Side-chain swaps in an antibody Fv designed against a regulator of ribonuclease activity B domain

A tryptophan on the target's C-terminal strand marks one edge of the site, a stretch of sheet and loops rich in acidic residues. The target is a regulator of ribonuclease activity B domain-containing protein from Betaproteobacteria. All structures and effects on binding described here are computed rather than measured.

Target sequence: MTRYIDFTFLFAEPDEAEAFADDCAELEYQVDISEYDGDDDRYGWIAIVTLKMEPHSAPMTAAEIAMRGFATRHGGRYAGWA

Starting Fv: VH: QVQLVQSGAEVKKPGSSVKVSCKASGGSIRSFTISWVRQAPGQGLEWMGWIGAKRGSTNYAQKFQGRVIITADESSNTAYMELNSLKSEDTAVYYCAKLLYIQNNFGVPVQITALDIWGQGTMVTVSS VL: DIVLTQTPLSLPVSLGDQASISCRSSQSLDNNNRANHLHWYLQKPGQSPKLLIYKLSIRFSGVPDRFSGSGSGTDFTLKISRVEAEDLGVYFCSQGSFKSPYTFGAGTKLELK

Predicted starting complex, target first:
Amino acid sequence: MTRYIDFTFLFAEPDEAEAFADDCAELEYQVDISEYDGDDDRYGWIAIVTLKMEPHSAPMTAAEIAMRGFATRHGGRYAGWA
Amino acid sequence: QVQLVQSGAEVKKPGSSVKVSCKASGGSIRSFTISWVRQAPGQGLEWMGWIGAKRGSTNYAQKFQGRVIITADESSNTAYMELNSLKSEDTAVYYCAKLLYIQNNFGVPVQITALDIWGQGTMVTVSS
Amino acid sequence: DIVLTQTPLSLPVSLGDQASISCRSSQSLDNNNRANHLHWYLQKPGQSPKLLIYKLSIRFSGVPDRFSGSGSGTDFTLKISRVEAEDLGVYFCSQGSFKSPYTFGAGTKLELK
């Protein structure tokens, strides 16, 4: 069943998160970037990509792979989904 | 269990300021995003702004920009909302509330824009 | 800003009735994934609001399964399959993201006939 899925990525610096968002925009993924208030002080910024799809589907796996690649390129970390 | 306890009711004159406190227990305010929402008598809910207490980052509703100051003090585990240049239309119950945090599949806490724990409310009456 | 229009403003019911409360947005929430930020609250008389449903359809902890949320586009619905006395009060929908104004509907009062 399709639903909204939030994918979470963490970055040390805001320009890294913005560069990630630019890569995501090529796939027409919109990214919400804000300051990260979690307990891990290595990361100052959180990027959330929300996609509507079936959990554990092939499209979800493809999106995860692409976004993890974008995050790694810019020094970020894939931090899970919900 | 997290609780938010607010300061008591206030009566203020037009042109003055009010500062409402919101003390957290059952968790460190450093871990919370605290939102302020008001409700005029017999009216609906109106969002004023929020603060991420760890870094002190704030976001204010445009209507209140320049009049509202939201702060947090980790040592007292308390958030504050100060509203300046009070007018009669500012008469309302003022609530603090925290954003819901859920753990995602990696166990990472992620904030949701829903407000899960609310303070009891603080009545602020502005009259001449 | 996105305006949320709730209907009806007052919903008289008998206990055990099914109830349906509408929240309509001034813009489609699909286009900006804002439906993921649509939430529902109940405010009982003399109390603070409390969260019922978040992210469109997820029941908050402790909320009975007689409550359900659904919708898309501009039209969103909260349903109560069998109204109980503890369900009486004012229901609010809300929307907002981390970057945009957080807004509430005007409320729907669920009350006994």

Numbering runs sequentially along each chain, not by an antibody scheme. Initially, the heavy chain meets target E35 to D41 through CDR-H1 and CDR-H2, and target Y78 to W81 through CDR-H3, while the light chain covers target Y4, D6 and T50. Each candidate is made from, and compared with, the baseline, the best design so far.

Predicted binding after heavy-chain N105M + F106L deteriorates sharply. In the baseline, heavy-chain N105 pairs backbone to backbone with target W81, and its neighbour F106 lies against target Y78, A79 and G80. The candidate cannot be placed reliably on the target. Its hold on this strand may be disrupted, but neither swap can be singled out, and both are dropped.

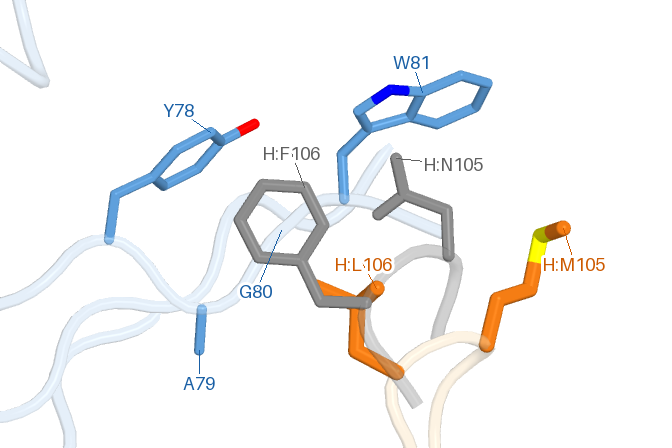
Heavy-chain N105M + F106L beside target Y78 to W81, with old side chains gray, new ones orange and target residues blue. Dashes in these pictures mark polar contacts in a single prediction; the discussion ignores those that don't recur across predictions.

Carrying heavy-chain S57I + light-chain D30V + light-chain K99R, the Fv is expected to attach about as firmly as before. Isoleucine and valine replace hydrogen bonds to target E35 and Y4, respectively, with packing, while arginine forms a salt bridge to target E18 and rests on I33. Gains and losses may cancel, and the baseline stands.

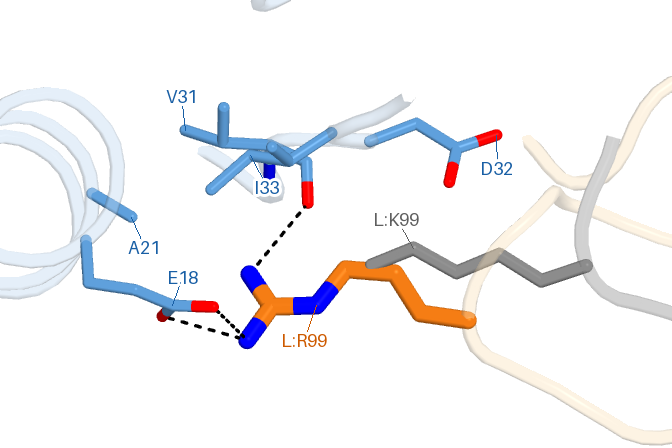
Light-chain K99R with target E18, D32 and I33.

With light-chain N32W + N33G, the candidate is essentially unchanged in modelled binding. Tryptophan settles against target Q30, which the asparagine only grazed, but glycine gives up packing against target Y4 and T50 and a hydrogen bond to the T50 backbone. One may offset the other; neither is kept.

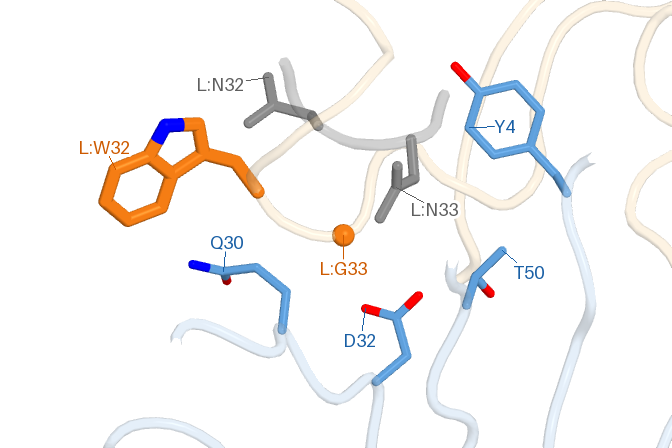
Light-chain N32W + N33G with target Y4, Q30 and T50.

Computed binding after heavy-chain N104Y + light-chain A35S + light-chain N36S falls steeply. In the baseline, heavy-chain N104 hydrogen-bonds to the backbone of target A79 and fits against G80 and W81. Both light-chain residues touch target Y4, and the asparagine also bonds to target D6. No dependable complex emerges for this discarded candidate, so crowding by the bulkier tyrosine is only a possibility.

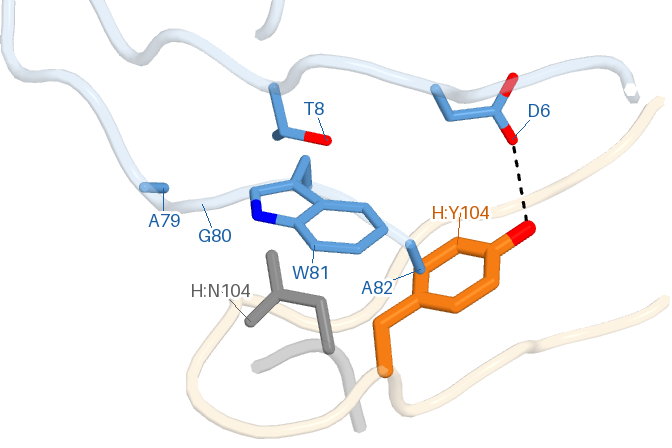
Heavy-chain N104Y with target D6, T8 and A79 to A82.

Carrying heavy-chain K54H + light-chain N36G, the Fv is predicted to hold on with similar firmness. Histidine stays against target D37 but lacks lysine's salt bridge to D41 and bond to the G38 backbone. Glycine loses target D6 and T50. The contacts do not explain why these losses cost so little, and the baseline is retained.

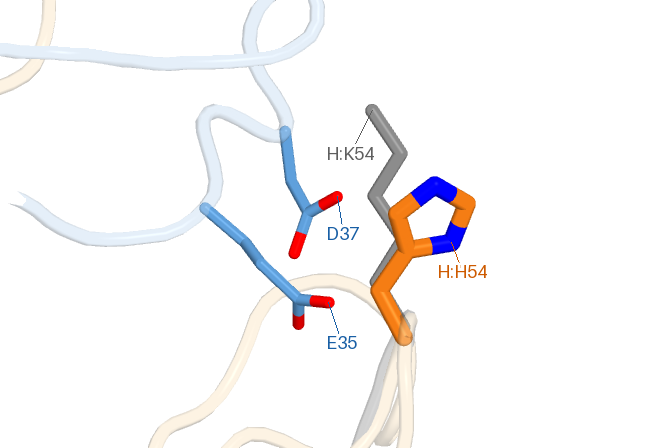
Heavy-chain K54H near target E35 and D37, with the old binder laid onto the new pose.

With heavy-chain Q111P + light-chain S100L, the candidate is greatly improved in predicted binding. The glutamine had no stable partner, whereas proline sits on target I46 and I48, and light-chain H37 gains a hydrogen bond to target D32. Light-chain position 100 makes no lasting contact either way. Proline plausibly covers a hydrophobic patch while stiffening CDR-H3, although it is not tested alone. Both swaps enter the baseline.

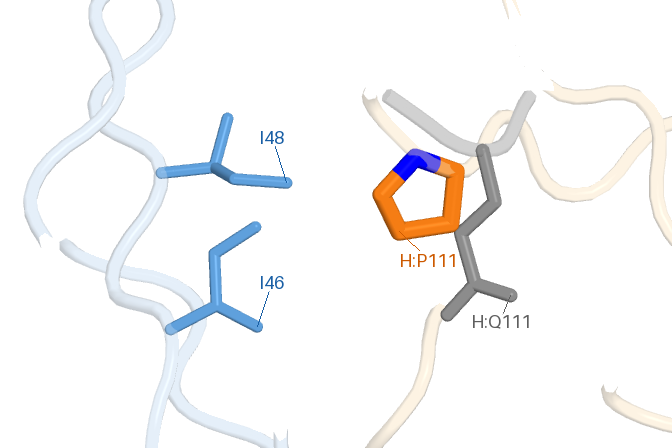
Heavy-chain Q111P with target I46 and I48.

Modelled binding after heavy-chain R30H + V108W remains comparable. Histidine forfeits the salt bridge to target D41, while tryptophan spreads over target L10, Y36, D40, Y43, R77 and A79, where valine made only glancing contact. The added surface may merely compensate for the lost charge pair, and the swaps are set aside.

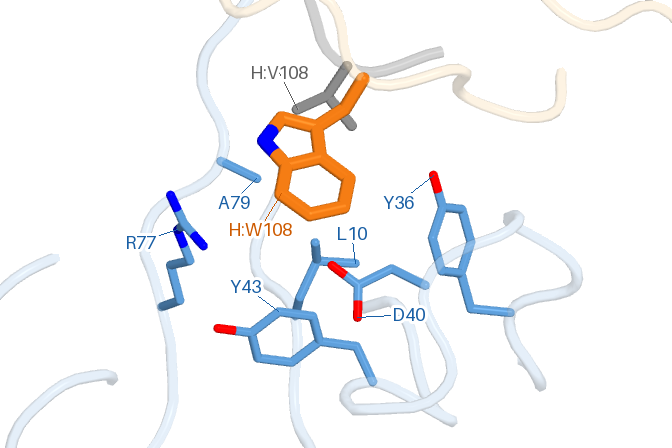
Heavy-chain V108W among target L10, Y36, D40, Y43, R77 and A79.

Carrying heavy-chain N104V + heavy-chain V110N + light-chain N36R, the Fv is expected to attach far less firmly. The new asparagine bonds to target T8, and arginine trades target D6 for a salt bridge with D32. Valine, however, has no amide to bond to the target A79 backbone, and heavy-chain N105 comes away from target W81. Release of this strand probably outweighs the gains, and the baseline stays.

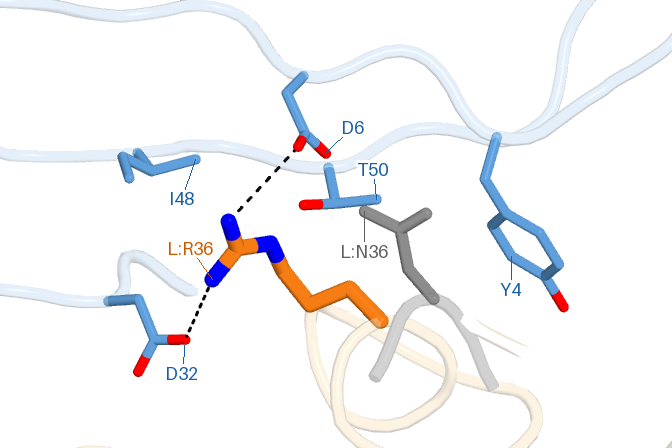
Light-chain N36R with target Y4, D6, D32 and T50.

With heavy-chain T33N + heavy-chain K54H + light-chain F98T, the candidate roughly matches the baseline in computed binding and is not adopted. Heavy-chain position 33 loses its bond to target D37, histidine keeps just a hydrogen bond to target D41, and the light-chain threonine still touches target S34. The lysine's contacts with the acidic loop again appear dispensable.

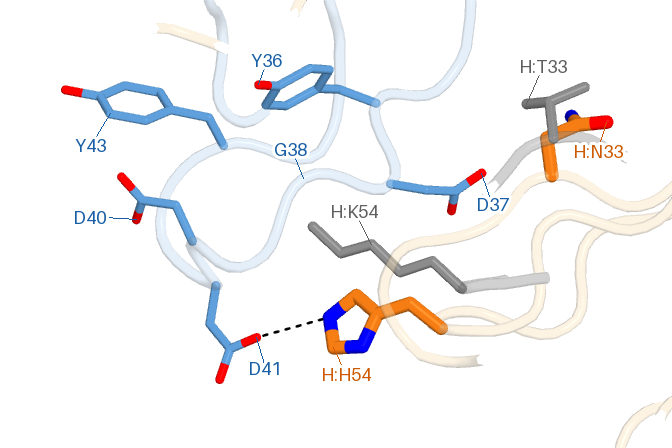
Heavy-chain T33N + K54H with target D37, G38, D41 and Y43.

Predicted binding after heavy-chain T33N + N104I + F106W deteriorates greatly. The new asparagine preserves a bond to target D37, but isoleucine loses the bond to the target A79 backbone, and tryptophan leaves target Y78 to G80, only brushing R77. The swaps are dropped. Tyrosine, valine and isoleucine at heavy-chain 104 all accompany large losses, suggesting that asparagine's small amide matters, though it is never swapped alone.

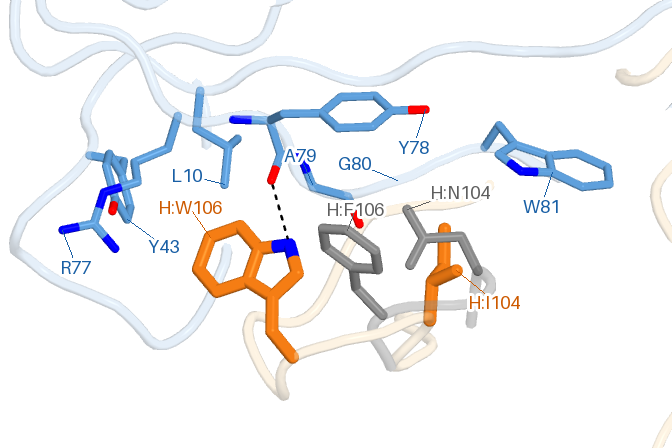
Heavy-chain N104I + F106W along target R77 to W81.

Carrying light-chain N31G + H37L + K55L, the Fv is modelled as attaching about equally firmly. Hydrogen bonds to target Q30 and D32 and a salt bridge to D6 disappear, while heavy-chain P109 and P111 pick up target Y36. These gains may compensate, or the polar links may contribute little. The baseline is unchanged.

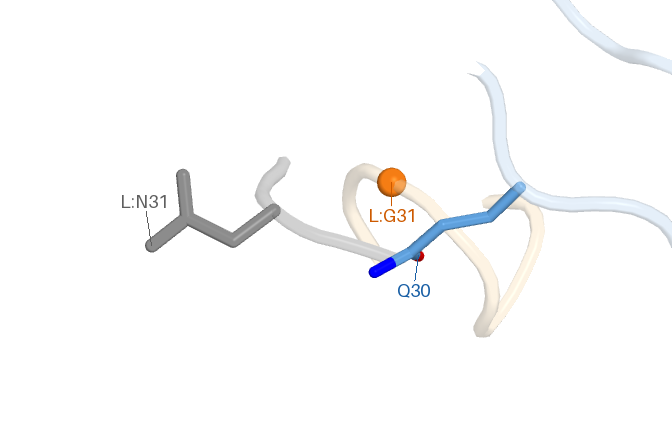
Light-chain N31G beside target Q30.

With heavy-chain R55K + light-chain N33F + light-chain H37R, the candidate is improved in predicted binding. Lysine lies against target E35 as its predecessor did, and phenylalanine exchanges target T50 for Q30 and D32. Where histidine bonded to target D32, the longer, charged arginine bridges both D6 and D32, and the CDR-L3 backbone also engages D32. Fuller pairing of these acids is a likely reason, and all three swaps carry forward.

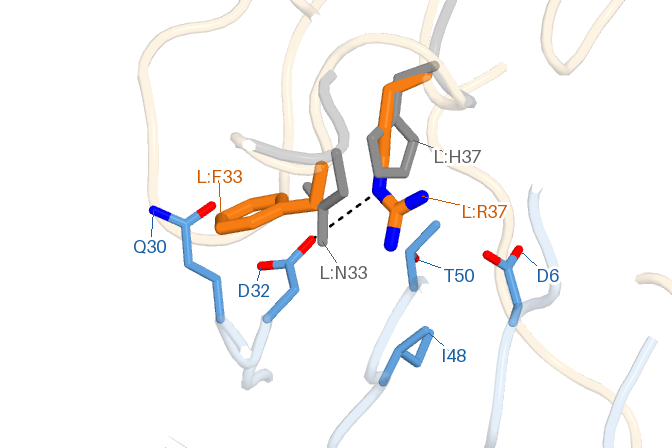
Light-chain N33F + H37R with target D6, Q30, D32 and T50.

Computed binding after heavy-chain F32E + heavy-chain F106W + light-chain K99S improves. With heavy-chain N104 present, tryptophan covers target Y78 as well as the A79 and G80 that phenylalanine touched. Serine gives up a salt bridge to target E18 but adds a side-chain hydrogen bond to D32, and glutamate, like the residue before it, only skims target D37. The credit cannot be divided, and all three join the baseline.

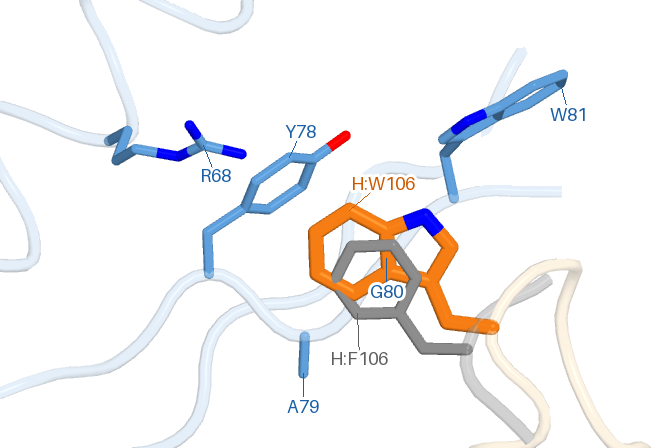
Heavy-chain F106W with target R68 and Y78 to W81.

Carrying heavy-chain R30Y + heavy-chain P111M + light-chain N31R, the Fv is predicted to attach less firmly. Tyrosine loses the salt bridge to target D41, methionine abandons proline's seat on target Y36 and I46, and the light-chain arginine hardly reaches target E28 and Q30. The result fits a preference for a compact, rigid ring at heavy-chain 111. Nothing is kept.

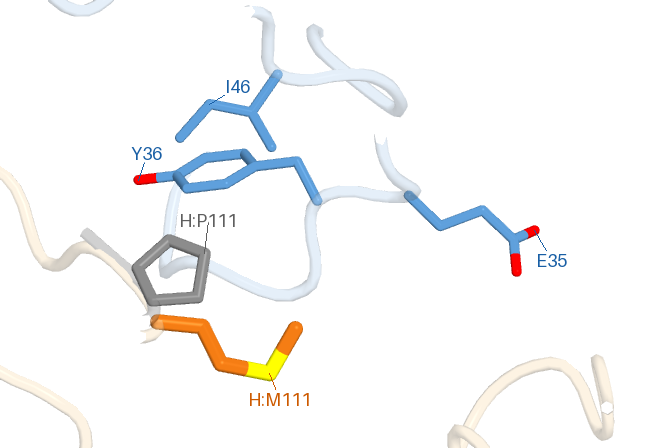
Heavy-chain P111M with target E35, Y36 and I46.

With heavy-chain R30N + W106F + P109I, the candidate is impaired in modelled binding and is also dropped. Phenylalanine still covers target Y78 to G80, and isoleucine retains the backbone bond to target Y36. Asparagine loses target D41, which heavy-chain K54 takes up, and other hydrogen bonds to target E35, Y36 and D37 vanish. A shifted fit at this loop may be responsible, as may a smaller ring or a looser CDR-H3.

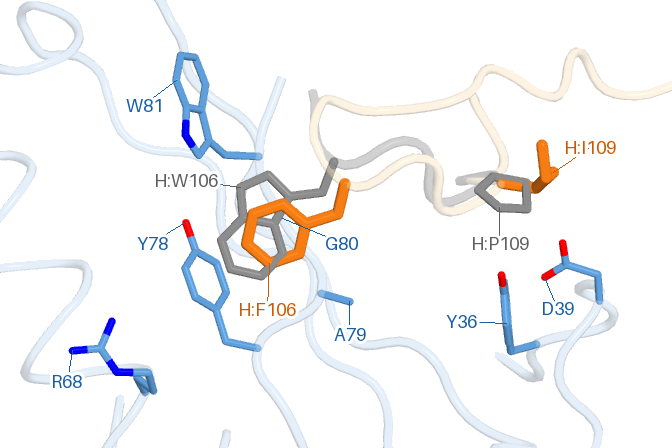
Heavy-chain W106F + P109I with target Y36, D39 and Y78 to W81.

The best design overall carries heavy-chain F32E + R55K + F106W + Q111P and light-chain N33F + H37R + K99S + S100L. It is predicted to bind far better than the starting Fv, through a confidently modelled interface.

Final Fv: VH: QVQLVQSGAEVKKPGSSVKVSCKASGGSIRSETISWVRQAPGQGLEWMGWIGAKKGSTNYAQKFQGRVIITADESSNTAYMELNSLKSEDTAVYYCAKLLYIQNNWGVPVPITALDIWGQGTMVTVSS VL: DIVLTQTPLSLPVSLGDQASISCRSSQSLDNNFRANRLHWYLQKPGQSPKLLIYKLSIRFSGVPDRFSGSGSGTDFTLKISRVEAEDLGVYFCSQGSFSLPYTFGAGTKLELK

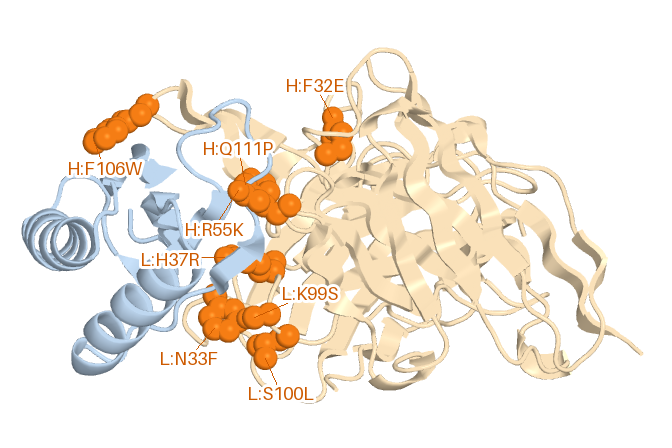
The final complex, with the target pale blue, the binder pale orange and side chains that differ from the start as orange spheres.

The predictions favor a CDR-H3 that holds both the target's terminal strand and its hydrophobic sheet face. That means asparagine at heavy-chain 104 for the target A79 backbone, heavy-chain N105 paired with target W81, an aromatic ring at heavy-chain 106 over target Y78 to G80, and proline at heavy-chain 111 against target I46. On the light-chain side, they favor arginine at 37 between target D6 and D32, with phenylalanine at light-chain 33 and a small hydroxyl-bearing residue at light-chain 99 around target D32. Each preference is inferred from swaps made in groups.

The predictions argue against bulky or hydrophobic replacements for heavy-chain N104, against disturbing heavy-chain 105 and 106 together, and against a long, flexible side chain at heavy-chain 111. Contacts from heavy-chain K54 to the acidic loop appear more forgiving, and extra tryptophan surface brings no predicted gain in the candidates that place it at heavy-chain 108 or light-chain 32 while surrendering other contacts.